# Reading a minibinder's interface with LPP20 lipoprotein

The starting design is a 64-residue helical minibinder that rests against LPP20 lipoprotein through its first and fourth helices.

Target sequence: MLKRSLVLLAAASFLAACGGTPERAPEDRIPEWVADPQGQISDGIAATNCVPASDQFAIDRSEAVALTRQALANQIEVAVESMEETYQQRTRTAEGDTVTGSTFQSVSRQLADVTLQGSRVNRTDYETINEQRQLCTMVVVGERSMRELFDNILAASDRPVAGQDEAVLWEQFRHAQARDEMDEALERRRGQ

Starting binder sequence: DDVDRFLSRLFEEGELEKIIRGAPQEEAERLAEELLREEIKDPDEFREFLDFARRYIRRSHARR

The predicted pose of the binder on its target:
Amino acid sequence: MLKRSLVLLAAASFLAACGGTPERAPEDRIPEWVADPQGQISDGIAATNCVPASDQFAIDRSEAVALTRQALANQIEVAVESMEETYQQRTRTAEGDTVTGSTFQSVSRQLADVTLQGSRVNRTDYETINEQRQLCTMVVVGERSMRELFDNILAASDRPVAGQDEAVLWEQFRHAQARDEMDEALERRRGQ
Amino acid sequence: DDVDRFLSRLFEEGELEKIIRGAPQEEAERLAEELLREEIKDPDEFREFLDFARRYIRRSHARR
Repeated sequence: MLKRSLVLLAAASFLAACGGTPERAPEDRIPEWVADPQGQISDGIAATNCVPASDQFAIDRSEAVALTRQALANQIEVAVESMEETYQQRTRTAEGDTVTGSTFQSVSRQLADVTLQGSRVNRTDYETINEQRQLCTMVVVGERSMRELFDNILAASDRPVAGQDEAVLWEQFRHAQARDEMDEALERRRGQ
Repeated sequence: DDVDRFLSRLFEEGELEKIIRGAPQEEAERLAEELLREEIKDPDEFREFLDFARRYIRRSHARR
């Protein structure tokens, strides 16, 4: 009994070594709609999150959606921070330090929550990730909804915004996540 | 609640598997669409669940 088992193991090892297998991505490679949800849409923001699959689809989906909306809330927070920083820089340069109204961060959380409660689930699917079956959801906030959120933040802040500055603030808001991801990628390249 | 119970029945309790076993792929997809149209009124949820059901049906038939 022992000899048969040893012979089988040895034969398999030598044949596999001679195959010259090239380095390949793992078979459980993360699908693009999970790894790069932003790349799956033409405008707006997107995120995908997964939970371990159970026998309860509706519960698993609800949990994945909640995690995904939380990830989008973090992206919106970054966008709000970017527009706030830009507003401060442009206001400080123009007229000094007296600005009425509320910071964009202080008014944005409730407005973002309403936007996210209305956000669309774009895709729900099972995936195998790290040898585990997962239920994944991708949620999208379209550019129209992001523009409405931006406009509502400006209105709620009750700040003076010069006409040409609104367009600049909008560009900082709408592109903040892509800019942040690019900066992270550049830091990783430099750290190599 | 009623949507969640329907989804559990369809995706967890074997209703979709019964449809898959009883019909060719195109008929299974059409029947799944008909069931979803009766129960899901929100057009975005309808699209989401229809696309999910179609992928599920196609994968199940491909495993043969």

On binder helix 1, L7, F11 and E12 gather around target F57, while D4 lies against target A58. On helix 4, F49 and F52 also meet F57, D44 touches target R120, and E48 forms a salt bridge with target R61. Farther along, binder R55 and R59 pair with D125 on a target strand, although R55 also sits near the like charge of target R123.

Every structure and binding change described here comes from computation, and none has been observed experimentally. Each mutant is compared with the incumbent, the best design up to that point.

## E48D

The change E48D is computed to be strongly unfavorable. Besides its salt bridge to target R61, binder E48 lies against target V121 and T124 and hydrogen-bonds to T124. With aspartate, the binder has no reliably predicted placement. The charge is the same but the side chain is a methylene shorter, which suggests that reach matters here.

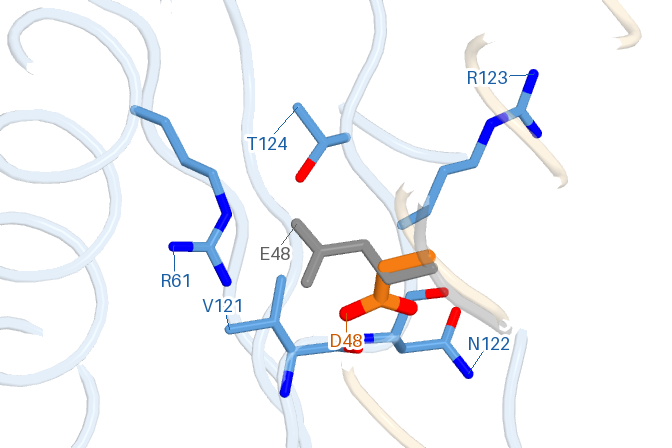
E48D beside target R61, V121 and T124, with the mutant overlaid on the earlier pose, the old side chain in gray, the new one in orange and target residues in blue. Only one of the repeated predictions is pictured each time, with dashes for its possible hydrogen bonds; the text follows the consensus of the predictions, so the two can differ.

## E12S

E12S is expected to enhance affinity greatly. In helix 1, the glutamate lies against target D55, Q56 and F57 and hydrogen-bonds to the backbone of F57 and A58. Serine keeps the D55 contact and the F57 backbone bond, while binder S8 gains a bond to the A58 backbone.

Plausibly, the smaller side chain lets the helix settle against the target, and removing a negative charge beside D55 may also help. This mutant becomes the incumbent.

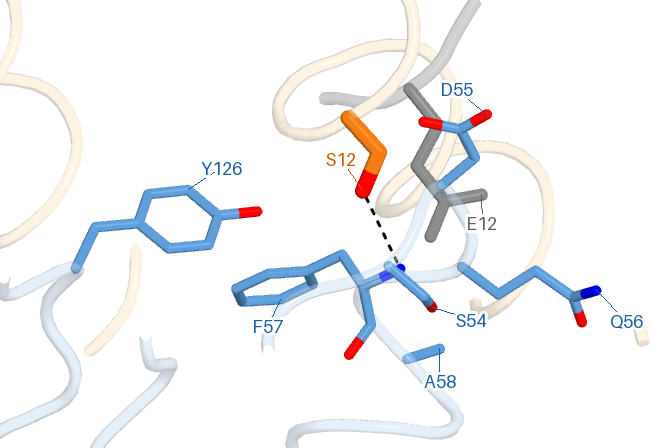
E12S with target D55, Q56, F57 and A58.

## S12T

Changing that serine to threonine, S12T, is computed to be very unfavorable. Like serine, threonine touches target D55 and hydrogen-bonds to the F57 backbone, so the contacts do not explain the result. Its extra methyl group may crowd the site, or its β-branching may suit the helix poorly. Serine stays.

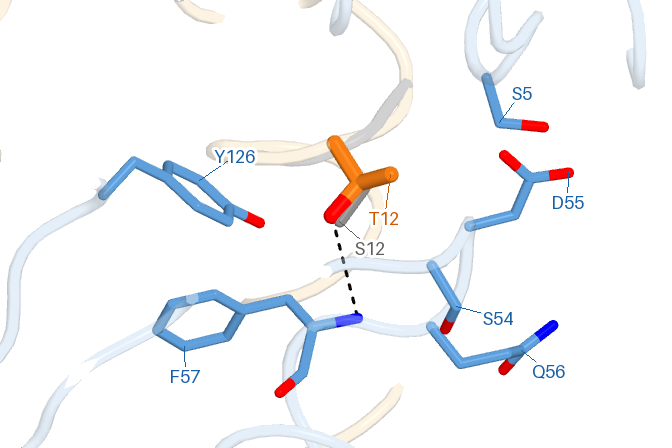
S12T near target D55, Q56 and F57, with the old binder overlaid on the new pose.

## F52T

A large reduction in affinity is expected from F52T. In the incumbent, this helix 4 phenylalanine lies against target F57, T124, D125 and Y126, spanning a helix and a strand. The mutant adopts a different pose, with T52 against target M182. Threonine probably offers too little surface to hold the original site.

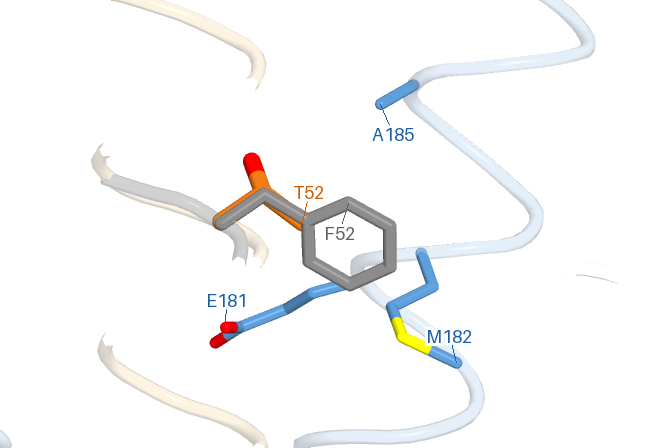
F52T with target E181, M182 and A185, the old binder overlaid on the new pose.

## S8Y/F11Q/F52Y

Together, S8Y/F11Q/F52Y are computed to be highly unfavorable. In the incumbent, binder S8 hydrogen-bonds to the backbone of target F57 and A58, while F11 and F52 press against F57. The mutant cannot be positioned with confidence. It adds bulk at position 8, swaps a ring for an amide at 11 and adds a hydroxyl at 52. Any of these could disturb the fit, and their effects cannot be separated.

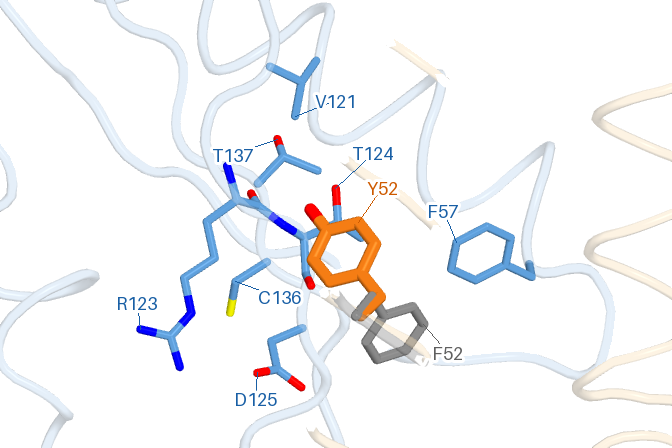
F52Y near target F57, T124 and D125, overlaid on the earlier pose.

## E48Q

E48Q is expected to reduce affinity sharply, and no dependable pose emerges. Glutamine has about the reach of glutamate and could still hydrogen-bond to target T124, but it cannot form a salt bridge with target R61. Taken with E48D, this suggests that the position needs both length and charge.

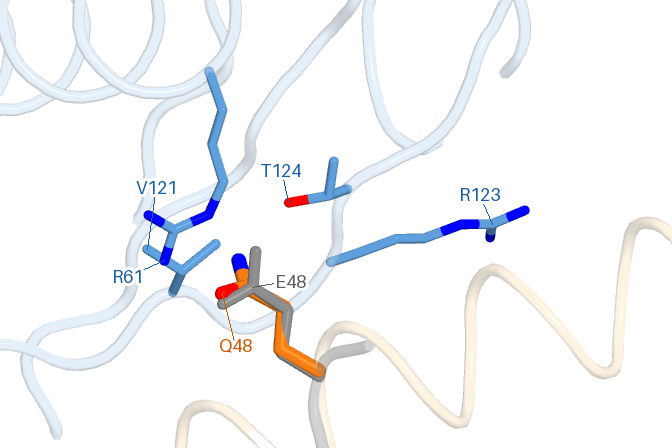
E48Q near target R61, V121 and T124, overlaid on the earlier pose.

## E48L

Leucine at the same position, E48L, is computed to be strongly unfavorable. A nonpolar side chain could in principle lie against target V121, but it can reproduce neither the R61 salt bridge nor the T124 hydrogen bond. The binder's placement becomes uncertain, so hydrophobic contact seems a poor substitute.

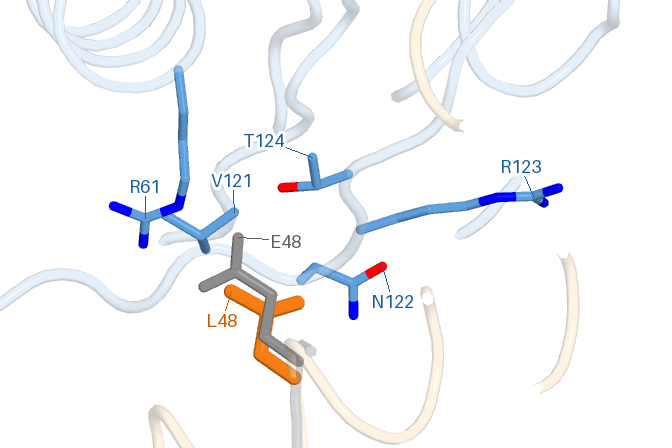
E48L among target R61, V121, N122 and T124, overlaid on the earlier pose.

## E48K

The charge reversal E48K is expected to reduce affinity greatly, again without a trustworthy pose. In the incumbent's arrangement, lysine would bring a positive charge toward target R61, with target R123 also in the neighborhood. Attraction would presumably give way to repulsion, and E48 is retained.

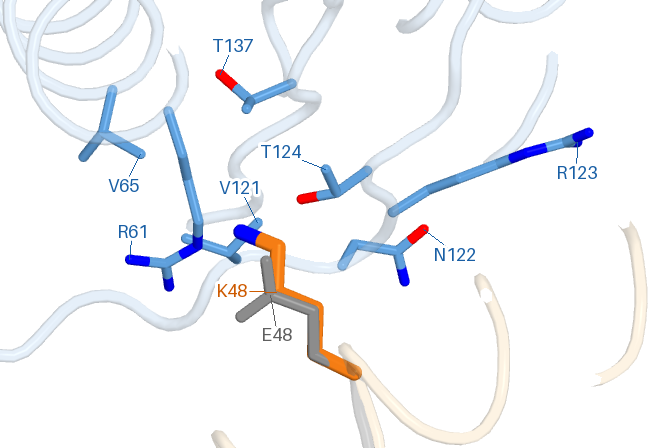
E48K near target R61, R123 and T124, overlaid on the earlier pose.

## F52R

For F52R, the computed effect is very unfavorable. Arginine might seem a partner for target D125, but the binder no longer settles convincingly anywhere. A flexible, charged chain probably cannot replace the flat nonpolar face that phenylalanine presents to target F57 and Y126. With F52T, this points to a need for the ring, or something similarly bulky and hydrophobic.

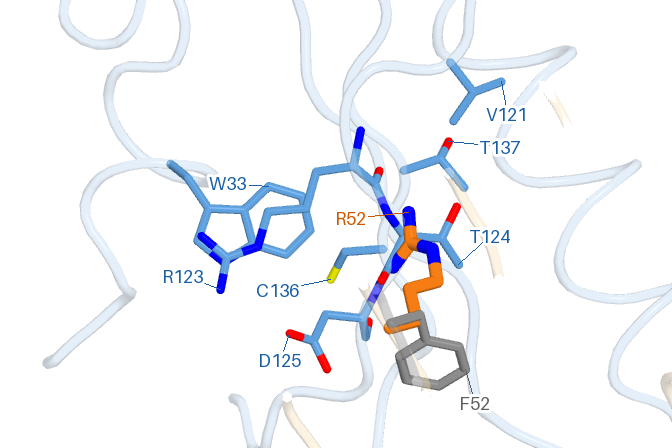
F52R near target R123, T124 and D125, overlaid on the earlier pose.

## S8D/K18E/L31Q

The combination S8D/K18E/L31Q is expected to enhance affinity. Binder D8 hydrogen-bonds to the backbone of target F57 and A58, as S8 does in the incumbent, while binder S12 loses its contact with target D55. Positions 18 and 31, in helices 2 and 3, make no lasting contact with the target before or after.

Aspartate is well suited to accepting hydrogen bonds from backbone NH groups, and the more negative binder may complement the target's arginines. Neither idea is tested alone, so no single change earns the credit. All three carry forward into the new incumbent.

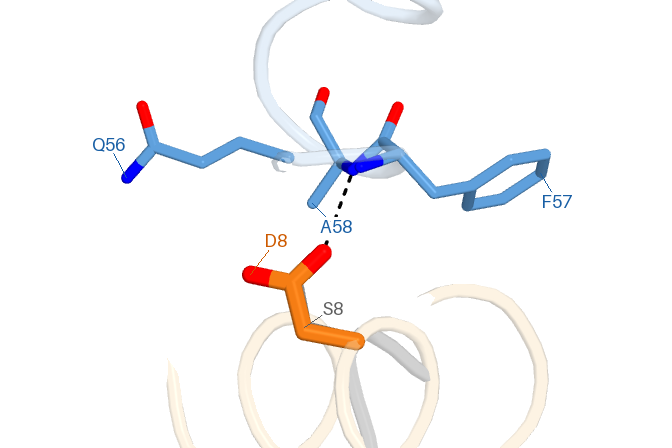
S8D with target Q56, F57 and A58, the old binder overlaid on the new pose.

## Y56Q

Y56Q, in binder helix 4, is computed to be favorable. The tyrosine has no persistent contact with the target, and the glutamine only grazes target Y126. So light a contact hardly explains the gain, though a flexible, helix-friendly side chain may sit more comfortably at the rim of the interface. The incumbent now includes this change.

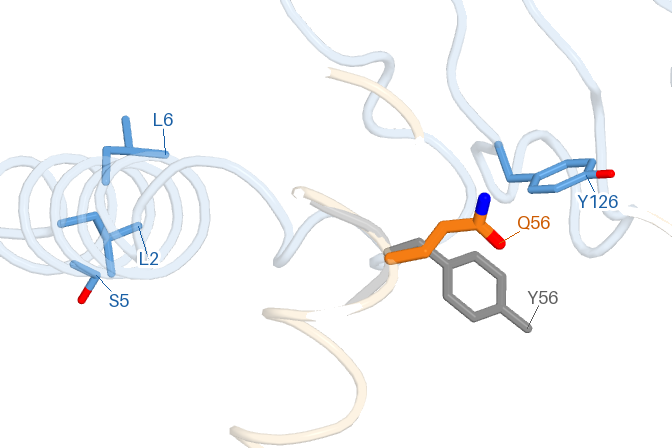
Y56Q with target L2, S5, L6 and Y126.

## E48I

Affinity is expected to fall steeply with E48I, and the pose is unresolved. Like leucine, isoleucine has nothing to offer the charge of target R61 or the hydrogen bond with T124. The result supports the inference that this position depends on a well-placed carboxylate.

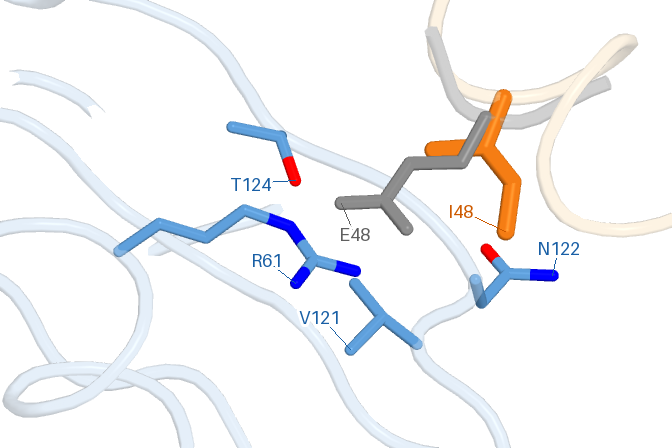
E48I with target R61, V121, N122 and T124.

## D8P/D44E/F49W

D8P/D44E/F49W is computed to be highly unfavorable and yields no credible placement. In the incumbent, binder D8 bonds to the backbone of target F57 and A58, D44 touches target R120, and F49 lies against target F57 and R61. Proline cannot make those side-chain hydrogen bonds and tends to break helices, tryptophan may be too large, and glutamate lengthens position 44. Which change matters most remains open.

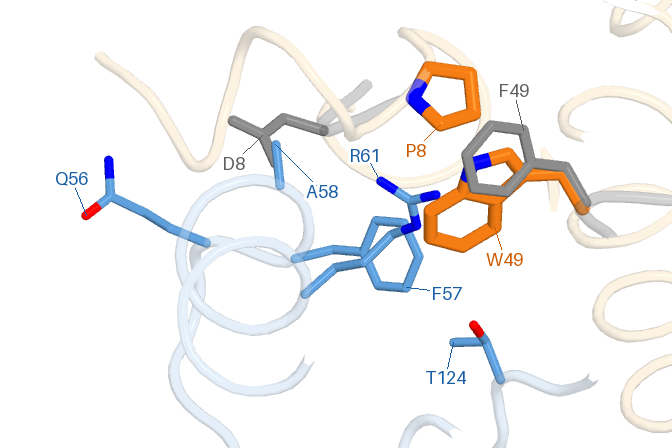
F49W and D8P near target F57, A58 and R61, overlaid on the earlier pose.

## E45S/E48Y/F49E

The helix 4 changes E45S/E48Y/F49E are expected to reduce affinity severely. All three original residues meet target R61: E45 brushes it, E48 forms the salt bridge, and F49 rests against both it and F57. The mutant has no well-defined pose. The earlier single changes make the loss of E48 a likely contributor, and an acid at position 49 does not rescue the combination.

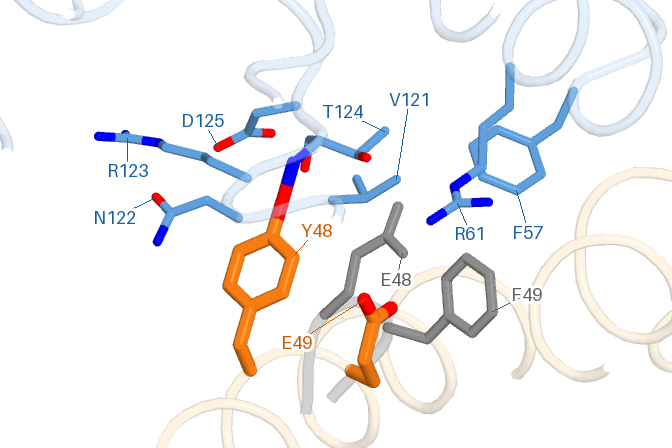
E48Y and F49E with target F57, R61, V121 and T124.

## F49D

On its own, F49D is computed to be strongly unfavorable, leaving the binder's position in doubt. Aspartate could in principle pair with target R61, but it removes the ring that covers R61 and F57 and puts another negative charge next to binder E48. Position 49 appears to need a well-fitting nonpolar surface, and phenylalanine stays.

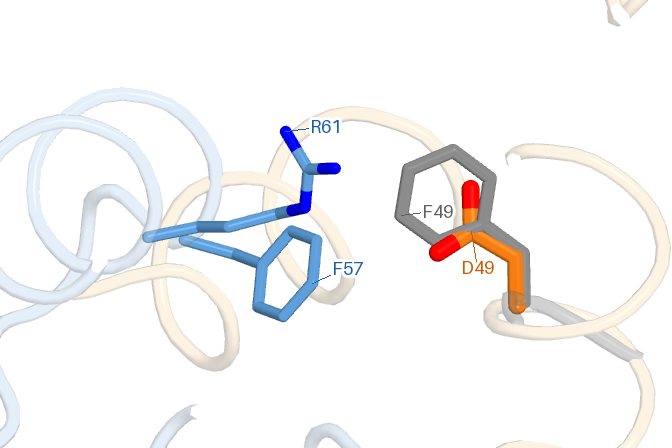
F49D near target F57 and R61, overlaid on the earlier pose.

## The resulting design

The best design overall carries S8D/E12S/K18E/L31Q/Y56Q. It is expected to have much higher affinity than the start, and its interface is predicted with confidence.

Final binder sequence: DDVDRFLDRLFSEGELEEIIRGAPQEEAERQAEELLREEIKDPDEFREFLDFARRQIRRSHARR

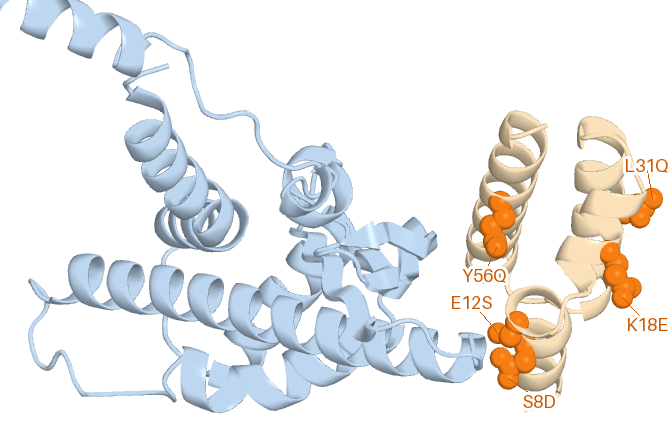
The whole final complex, with the target in pale blue, the binder in pale orange and side chains that differ from the start as orange spheres.

## What this target wants from a binder

The predictions favor a hydrophobic cradle for target F57, built from binder L7, F11, F49 and F52. Keep phenylalanine at 49 and 52, where the small or charged replacements tried alone are very unfavorable. L7 is untested and F11 is changed only in combination, so their case rests mainly on the structure.

Beside this cradle, they favor glutamate at binder position 48, reaching target R61 and T124. Avoid shortening it, neutralizing it or reversing its charge. Binder R55 and R59 keep their salt bridges to target D125, although their contribution is never tested.

On helix 1, the predictions favor small polar side chains that hydrogen-bond to the target backbone around F57 and A58: aspartate or serine at position 8, and serine at 12, where both glutamate and threonine fare much worse. At the rim, glutamine is preferred to tyrosine at binder position 56. The computed gains all come from changes that leave the hydrophobic cradle and E48 intact.